# Minibinder mutations against a Rheinheimera DUF4402 protein

The target is a DUF4402 domain-containing protein from Rheinheimera.

Target sequence: MSNYNLAALIFVVFFSFYSWPAYGDITVNQQLSFGKIAITSNASVSTTTVRRNGSQQSTNKILVVQSGEPAILQLSNFPIYTTMNLSANTPVSSAMGYGGTEQFTITALDMPASVKTDLAGQATLIIGGTLATSGLGGVYYNEAVYNIYLEIEFSY

Starting binder: MKITLQATLDASKPIHKMTMAELDELEAELKAQRPKSPGGKAGKKNALETVKEEKEILRAEAAA

The predicted pose of the binder on its target:
Amino acid sequence: MSNYNLAALIFVVFFSFYSWPAYGDITVNQQLSFGKIAITSNASVSTTTVRRNGSQQSTNKILVVQSGEPAILQLSNFPIYTTMNLSANTPVSSAMGYGGTEQFTITALDMPASVKTDLAGQATLIIGGTLATSGLGGVYYNEAVYNIYLEIEFSY
Amino acid sequence: MKITLQATLDASKPIHKMTMAELDELEAELKAQRPKSPGGKAGKKNALETVKEEKEILRAEAAA
Repeated sequence: MSNYNLAALIFVVFFSFYSWPAYGDITVNQQLSFGKIAITSNASVSTTTVRRNGSQQSTNKILVVQSGEPAILQLSNFPIYTTMNLSANTPVSSAMGYGGTEQFTITALDMPASVKTDLAGQATLIIGGTLATSGLGGVYYNEAVYNIYLEIEFSY
Repeated sequence: MKITLQATLDASKPIHKMTMAELDELEAELKAQRPKSPGGKAGKKNALETVKEEKEILRAEAAA
């Protein structure tokens, strides 16, 4: 066997180890939910806020029929005692595919600016948020389940 | 590193499209809430007033 074939084999194996992900895992144990709401008017902006402690309050014309809940994320296999900075792509609106109805917008998340992993390389993150109506009078929201997809960035 | 988080919301029918039975159910659910913050208490009060007003509209229509 030539030295080129052995060196190529060693390089491929070595490169495969170097290609292994250098960061840990994030598991979503609970999705963010704003619960069940009734909207009495869209003449002006209304909001509902789910806080990290599980409480929910609304403004203006949103009635909370059933409370929502904050998201719960589990971080694992990260470096120990490491501070991770958090950011999100808010504001983000619901898709227009709900029968052509008006969109809801998540205007902000209730989350810490950073979280620090423990001696096991783990952390738990609880995330609330604020949802807003459009406030465009004469338009009503259809009865439906609305989904809004957020992007959260972790850096350290 | 980025992740996608799903947020959900269940929007009920507009209150002006509710029947008296649906308004009674909504009123009972609202009355059972025990908010502790001033904002939550004000929100409950406003919600109950809105339901009461809609029920009065329906009663007036039934009497005509």

Every structure and effect here is a computed prediction, with no experimental confirmation.

## The binder's strand and adjoining loop

The first candidate has glutamine in place of the binder's Lys2, leucine in place of Lys13 and asparagine in place of Gln33. It is predicted to bind less tightly than the starting design, which stays as the working design. Originally, Lys2 rests against target Glu153, Lys13 grazes target Glu143, and Gln33 hydrogen-bonds to the backbone of target Val64. Removing positive charge near glutamates could hurt, but the new complex is too uncertain to interpret.

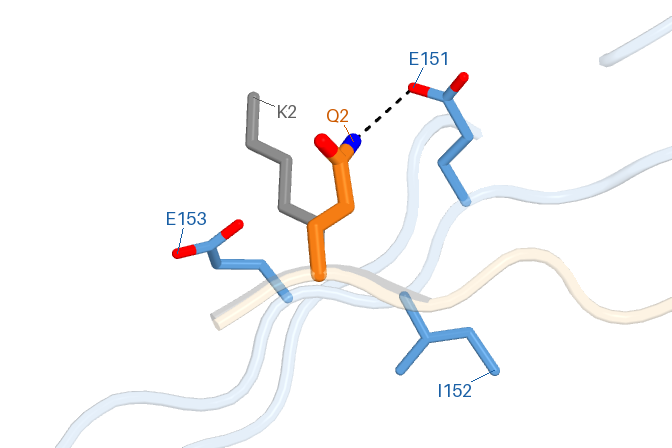
Glutamine (orange, new) in place of Lys2 (gray, old), beside target Glu151 and Glu153 (blue). Dashes in these pictures mark polar contacts in a single prediction; a bond that most other predictions lack is treated as absent in the text.

Next come tyrosine in place of Asp10, valine in place of Ala11 and isoleucine in place of Leu30. The predicted bond with the target is stronger than in the working design. Tyr10 keeps the strand's backbone pairing with target Gly35 and Ile37 and adds a hydrogen bond to target Glu143. Val11 touches target Phe104 and Tyr146, as alanine does, but also reaches Ile37 and Ile39. In the first helix, Ile30 settles against target Val65. Fuller hydrophobic packing and residues that favor strands plausibly help, and all three mutations are carried forward.

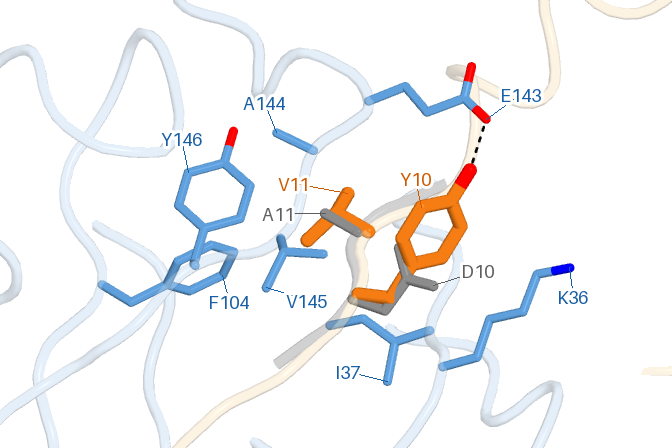
Tyrosine in place of Asp10 and valine in place of Ala11, with target Ile37, Phe104, Glu143 and Tyr146.

With leucine in place of Ala7 and arginine in place of His16, predicted affinity is about unchanged. Beyond alanine's contact with target Leu32, leucine reaches Phe34, Ile106, Ile148 and Leu150. However, the loop loses the contact between His16 and target Tyr140, and binder Gln6 loses its backbone bond to target Leu32. Gains and losses may cancel, and neither mutation is kept.

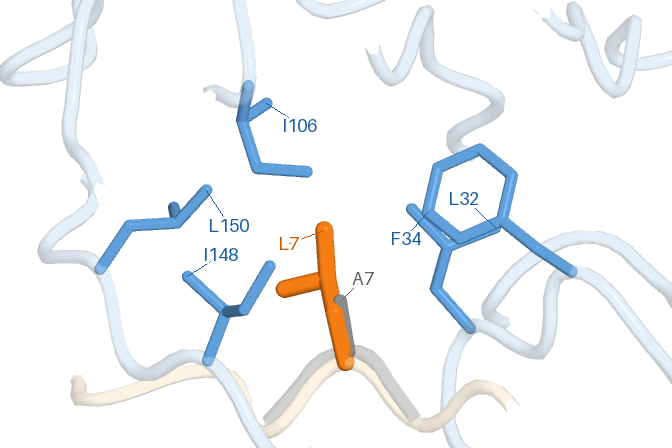
Leucine in place of Ala7, among target Leu32, Phe34, Ile106, Ile148 and Leu150.

A candidate with arginine in place of Lys2, lysine in place of Ile15 and serine in place of Gly40 is expected to bind less tightly than the working design. Arg2 forms salt bridges with target Glu151 and Glu153, a sensible charge match. Loop position 15 shifts from target Thr40 to Tyr140, Ser40 in the second helix bonds to the backbone of target Gly54, and binder Glu29 loses its hydrogen bond to target Gln66. No single cause stands out, and the set is dropped.

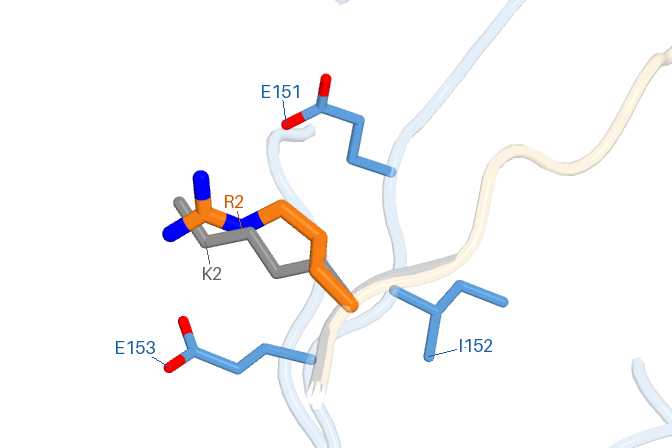
Arginine in place of Lys2, beside target Glu151 and Glu153.

With threonine in place of Gln6 and tryptophan in place of Ala7, the modelled bond is much weaker. Tryptophan extends into the hydrophobic groove as far as target Leu131. Meanwhile, position 6 loses hydrogen bonds to target Leu32 and Asn147, and binder Thr8 loses those to target Tyr146 and Asn147. The bulky ring may displace the strand, or threonine may be a poor substitute. Both are discarded.

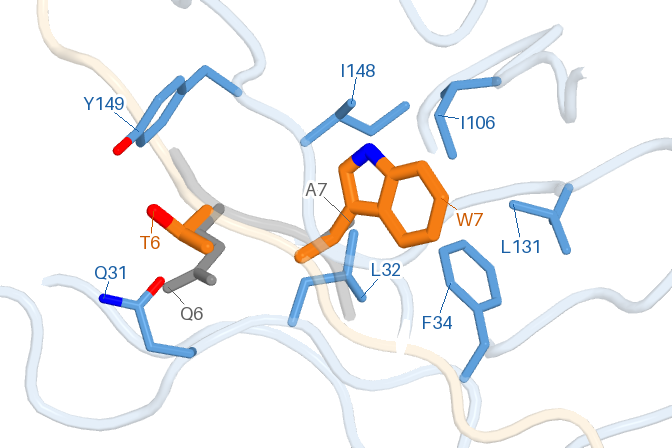
Threonine in place of Gln6 and tryptophan in place of Ala7, with target Gln31, Leu32, Phe34 and Leu131.

Predicted affinity with only arginine in place of Gln6 is essentially unchanged. Arginine preserves the hydrogen bond to target Asn147, the backbone pairing with Leu32 and the packing on Tyr149. Another long polar side chain apparently does the same job, and Gln6 stays.

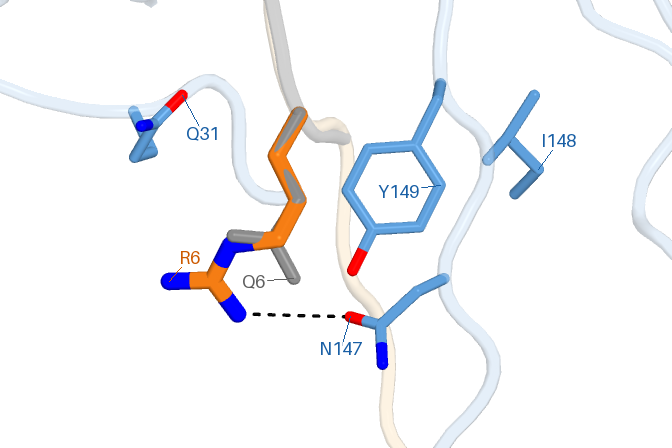
Arginine in place of Gln6, near target Gln31, Asn147 and Tyr149.

## The hydrophobic groove and the helix contacts

The candidate with arginine in place of Lys2, tyrosine in place of Leu9 and histidine in place of Asn46 is predicted to bind more tightly than the working design. Arg2 again bridges target Glu151 and Glu153. Tyr9 keeps leucine's contacts with target Phe34, Phe104, Leu131 and Tyr146 and trades Ile37 for Ile148, plausibly filling this aromatic pocket better. His46, in the second helix, only brushes the target. All three are carried forward, with their separate shares unknown.

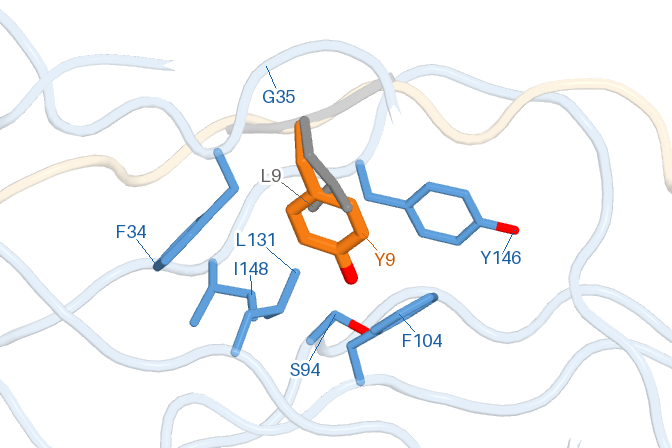
Tyrosine in place of Leu9, among target Phe34, Phe104, Leu131, Tyr146 and Ile148.

With phenylalanine in place of Gln6, methionine in place of Tyr9 and valine in place of Glu29, the predicted bond is far weaker. Phenylalanine cannot keep the hydrogen bond to target Asn147, and methionine no longer touches target Phe104 or Ile148. In the first helix, valine gives up a salt bridge to target Lys36 and a hydrogen bond to Gln66. Any of these losses could matter, and the working design stands.

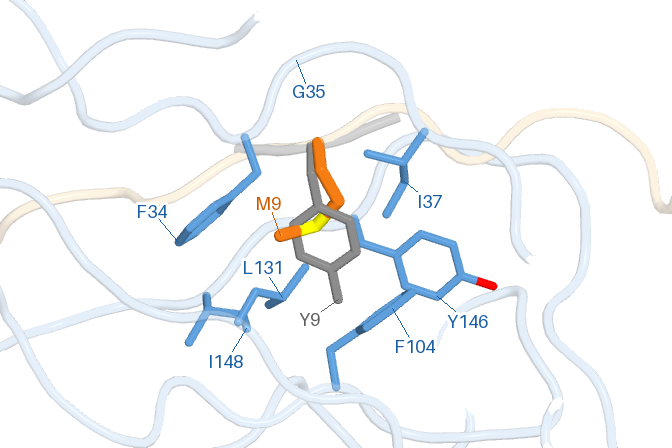
Methionine in place of Tyr9, with target Phe34, Phe104, Leu131 and Tyr146.

After glutamate in place of Leu26, phenylalanine in place of Glu29 and arginine in place of Ser37, computed affinity is sharply reduced. Glu26 takes over the salt bridge to target Lys36 but loses leucine's packing on Val65. Phe29 touches target Gln66 without hydrogen bonding, and loop residue Arg37 meets target Gly54. The original hydrophobic and acidic arrangement seems to suit this surface better, and it is retained.

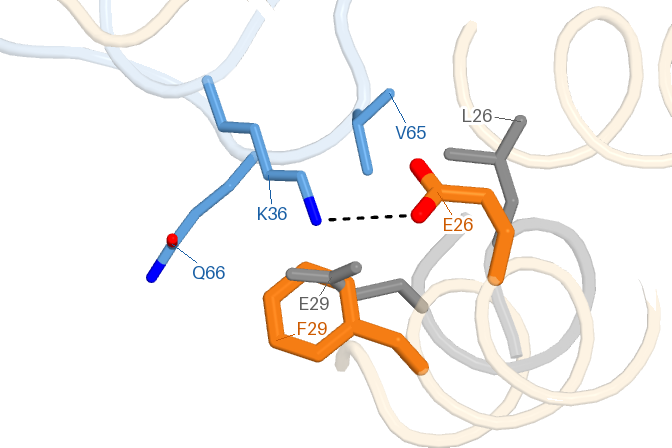
Glutamate in place of Leu26 and phenylalanine in place of Glu29, facing target Lys36, Val65 and Gln66.

Taken alone, serine in place of Met18 gives a candidate expected to hold the target more tightly than the working design. Neither side chain at this loop position makes a lasting target contact, and the small shifts elsewhere do not explain the gain. Ser18 is carried forward.

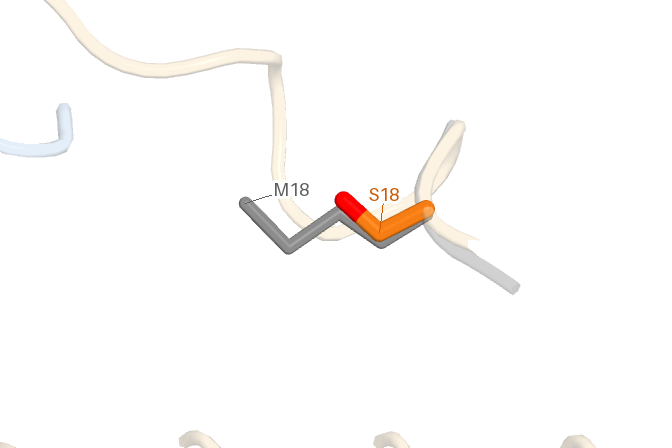
Serine in place of Met18, with no target residue close enough to draw.

With leucine in place of Tyr9 and aspartate in place of Tyr10, both starting residues, the modelled bond is weaker. In the working design, Tyr9 hydrogen-bonds to target Ser94 and the Phe104 backbone, and Tyr10 to target Glu143. These bonds vanish, along with packing on target Tyr146 and Ile148, while the backbone pairing survives. This suggests that the tyrosine side chains matter, at least as a pair, and both stay.

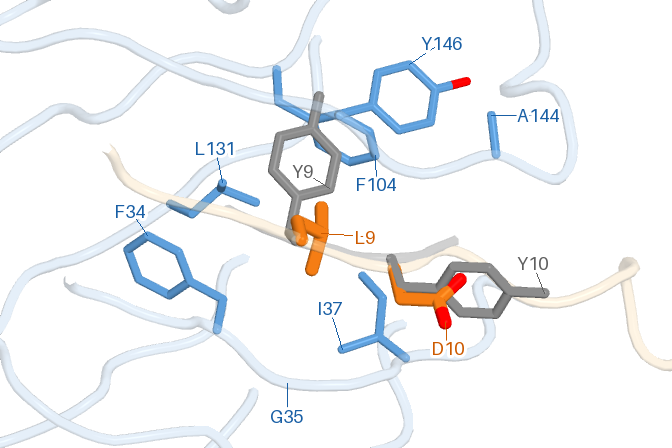
Leucine in place of Tyr9 and aspartate in place of Tyr10, with target Phe34, Ile37, Phe104 and Tyr146.

## Along the strand and its flanks

Predicted affinity with threonine in place of Leu5 is greatly reduced. Leucine lies against target Ala71 and Leu150, whereas threonine no longer reaches Ala71. Binder Ile3 also loses touch with target Ile152, and binder Gln6 loses its backbone bond to target Leu32. As the only mutation, the shorter, polar residue is responsible, probably because it underfills a hydrophobic site. Leu5 stays.

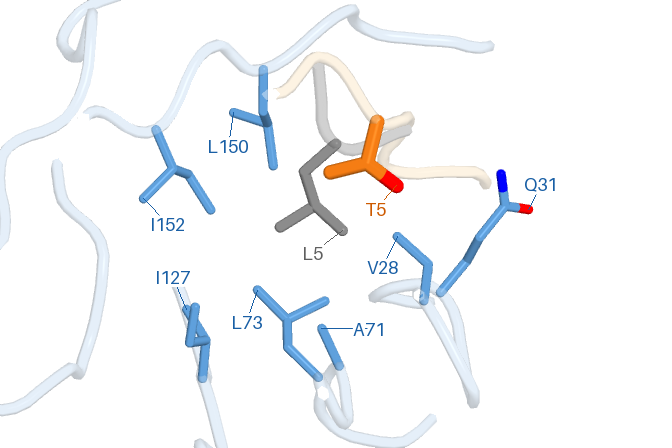
Threonine in place of Leu5, among target Ala71, Leu73, Leu150 and Ile152.

A candidate with glutamine in place of Ala7, serine in place of Thr8 and phenylalanine in place of Gln33 is predicted to bind far less tightly than the working design. No reliable bound arrangement emerges, so explanations are tentative. Glutamine would put an amide in the hydrophobic groove, serine favors strands less than threonine, and phenylalanine cannot replace the hydrogen bonds from Gln33 to the backbone of target Val64 and Val65. None is kept.

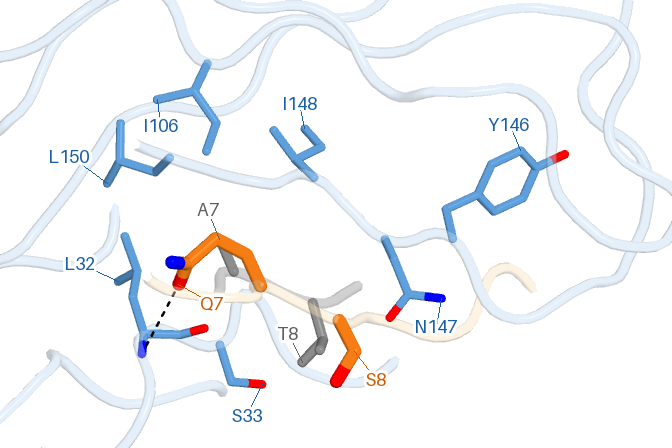
Glutamine in place of Ala7 and serine in place of Thr8, near target Leu32, Ser33, Asn147 and Ile148.

With threonine in place of Ser12, aspartate in place of Glu29 and leucine in place of Ile30, the predicted bond is much weaker. Just past the strand, Thr12 loses serine's side-chain hydrogen bond to the backbone of target Ile37. The shorter Asp29 keeps the salt bridge to target Lys36 but misses Gln66, while Leu30 still touches target Val65. Exact side-chain reach may matter here, and the set is dropped.

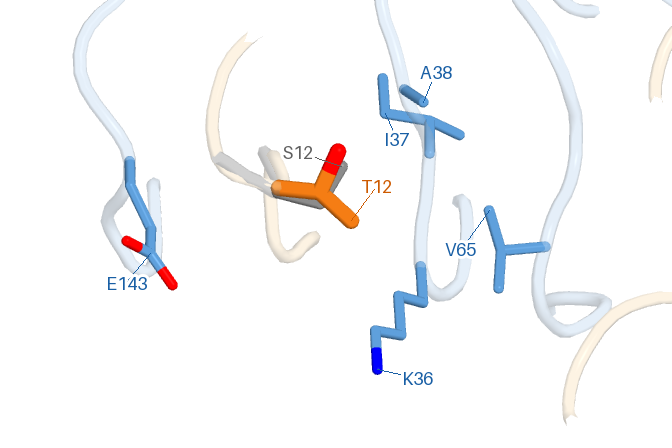
Threonine in place of Ser12, beside target Lys36, Ile37 and Ala38.

After tyrosine in place of Met1 and glutamate in place of Pro14, modelled affinity falls steeply. Tyr1 keeps methionine's packing on target Ile26 and Phe78 and adds a hydrogen bond to the Gly24 backbone. Glu14 touches target Tyr140, where proline skims Tyr141. Binder Ile3 and Gln33 lose some packing, but the contacts hardly explain so large a fall. Losing proline's rigidity could contribute. Neither mutation is kept.

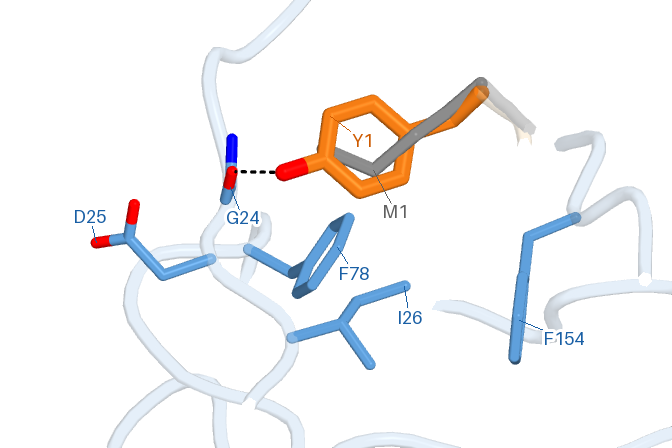
Tyrosine in place of Met1, beside target Gly24, Ile26 and Phe78.

The candidate with asparagine in place of Gln6 and valine in place of Thr50 is expected to bind more tightly than the working design. Asn6 keeps the hydrogen bond to target Asn147 and packs against it, though backbone bonds to target Gln31 and Leu32 disappear. In the second helix, Val50 meets target Leu63 as threonine does, with a nonpolar surface that may suit leucine better. Both are carried forward.

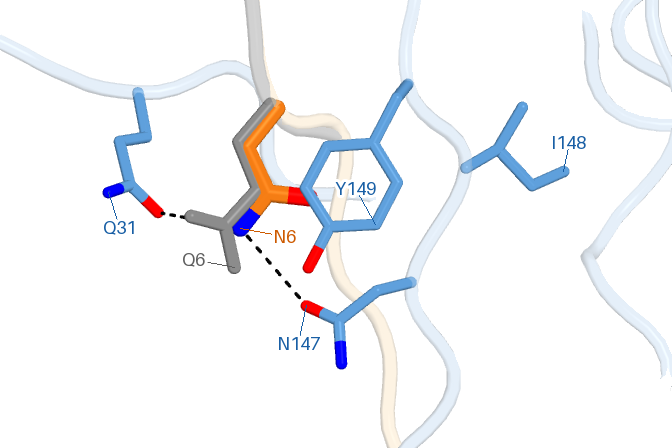
Asparagine in place of Gln6, near target Gln31, Asn147 and Tyr149.

With isoleucine in place of Leu5, histidine in place of Asn6 and isoleucine in place of Val50, the computed bond is far weaker. Ile5 trades target Ala71 for Val28 and Ile152, and binder Ile3 loses target Leu73. His6 regains the backbone bonds but loses the hydrogen bond to target Asn147, while Ile50 adds contact with target Thr40. Like threonine, isoleucine branches near the backbone, which may fit position 5 poorly. The working design stands.

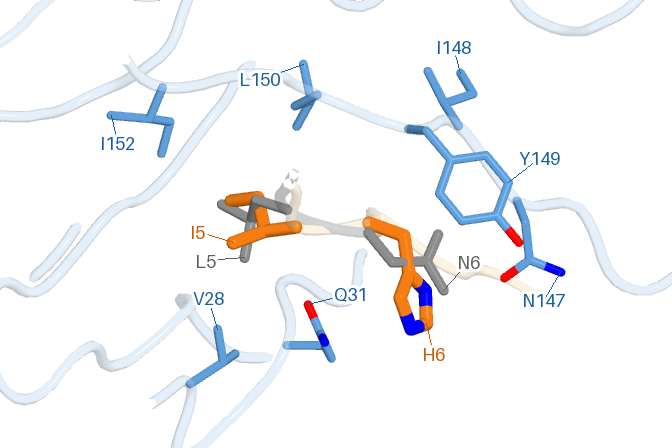
Isoleucine in place of Leu5 and histidine in place of Asn6, with target Val28, Asn147, Leu150 and Ile152.

## The whole interface

The best design overall is the candidate that introduces Asn6 and Val50, also carrying Arg2, Tyr9, Tyr10, Val11, Ser18, Ile30 and His46. It is predicted to bind far better than the start, with a confidently modelled interface.

Final binder: MRITLNATYYVSKPIHKSTMAELDELEAEIKAQRPKSPGGKAGKKHALEVVKEEKEILRAEAAA

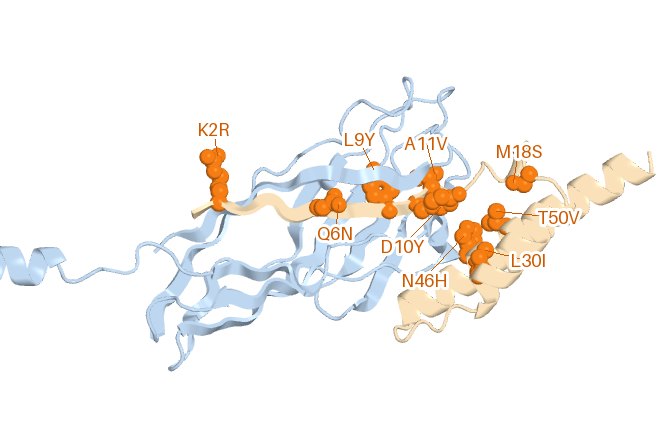
The final complex, with the target pale blue, the binder pale orange and side chains that differ from the start as orange spheres.

The predictions favor a binder strand that pairs with target residues 144 to 154 on one side and 32 to 37 on the other. Its groove-facing side chains are largely hydrophobic: Met1, Ile3, Leu5, a modest residue at 7, Tyr9 and Val11. Between them, the favored residues are arginine at 2 for target Glu151 and Glu153, a hydrogen-bonding partner at 6 for target Asn147, threonine at 8, and tyrosine at 10 for target Glu143.

Beyond the strand, the predictions favor Ser12 and Gln33 bonding to the target backbone, Glu29 reaching both target Lys36 and Gln66, and aliphatic residues at 26, 30 and 50 against target Val65 and Leu63.

The clearest thing to avoid is threonine at 5. Evidence from combined mutations also argues against isoleucine there, tryptophan or glutamine at 7, replacing Glu29, and any residue at 6 that loses the bond to target Asn147.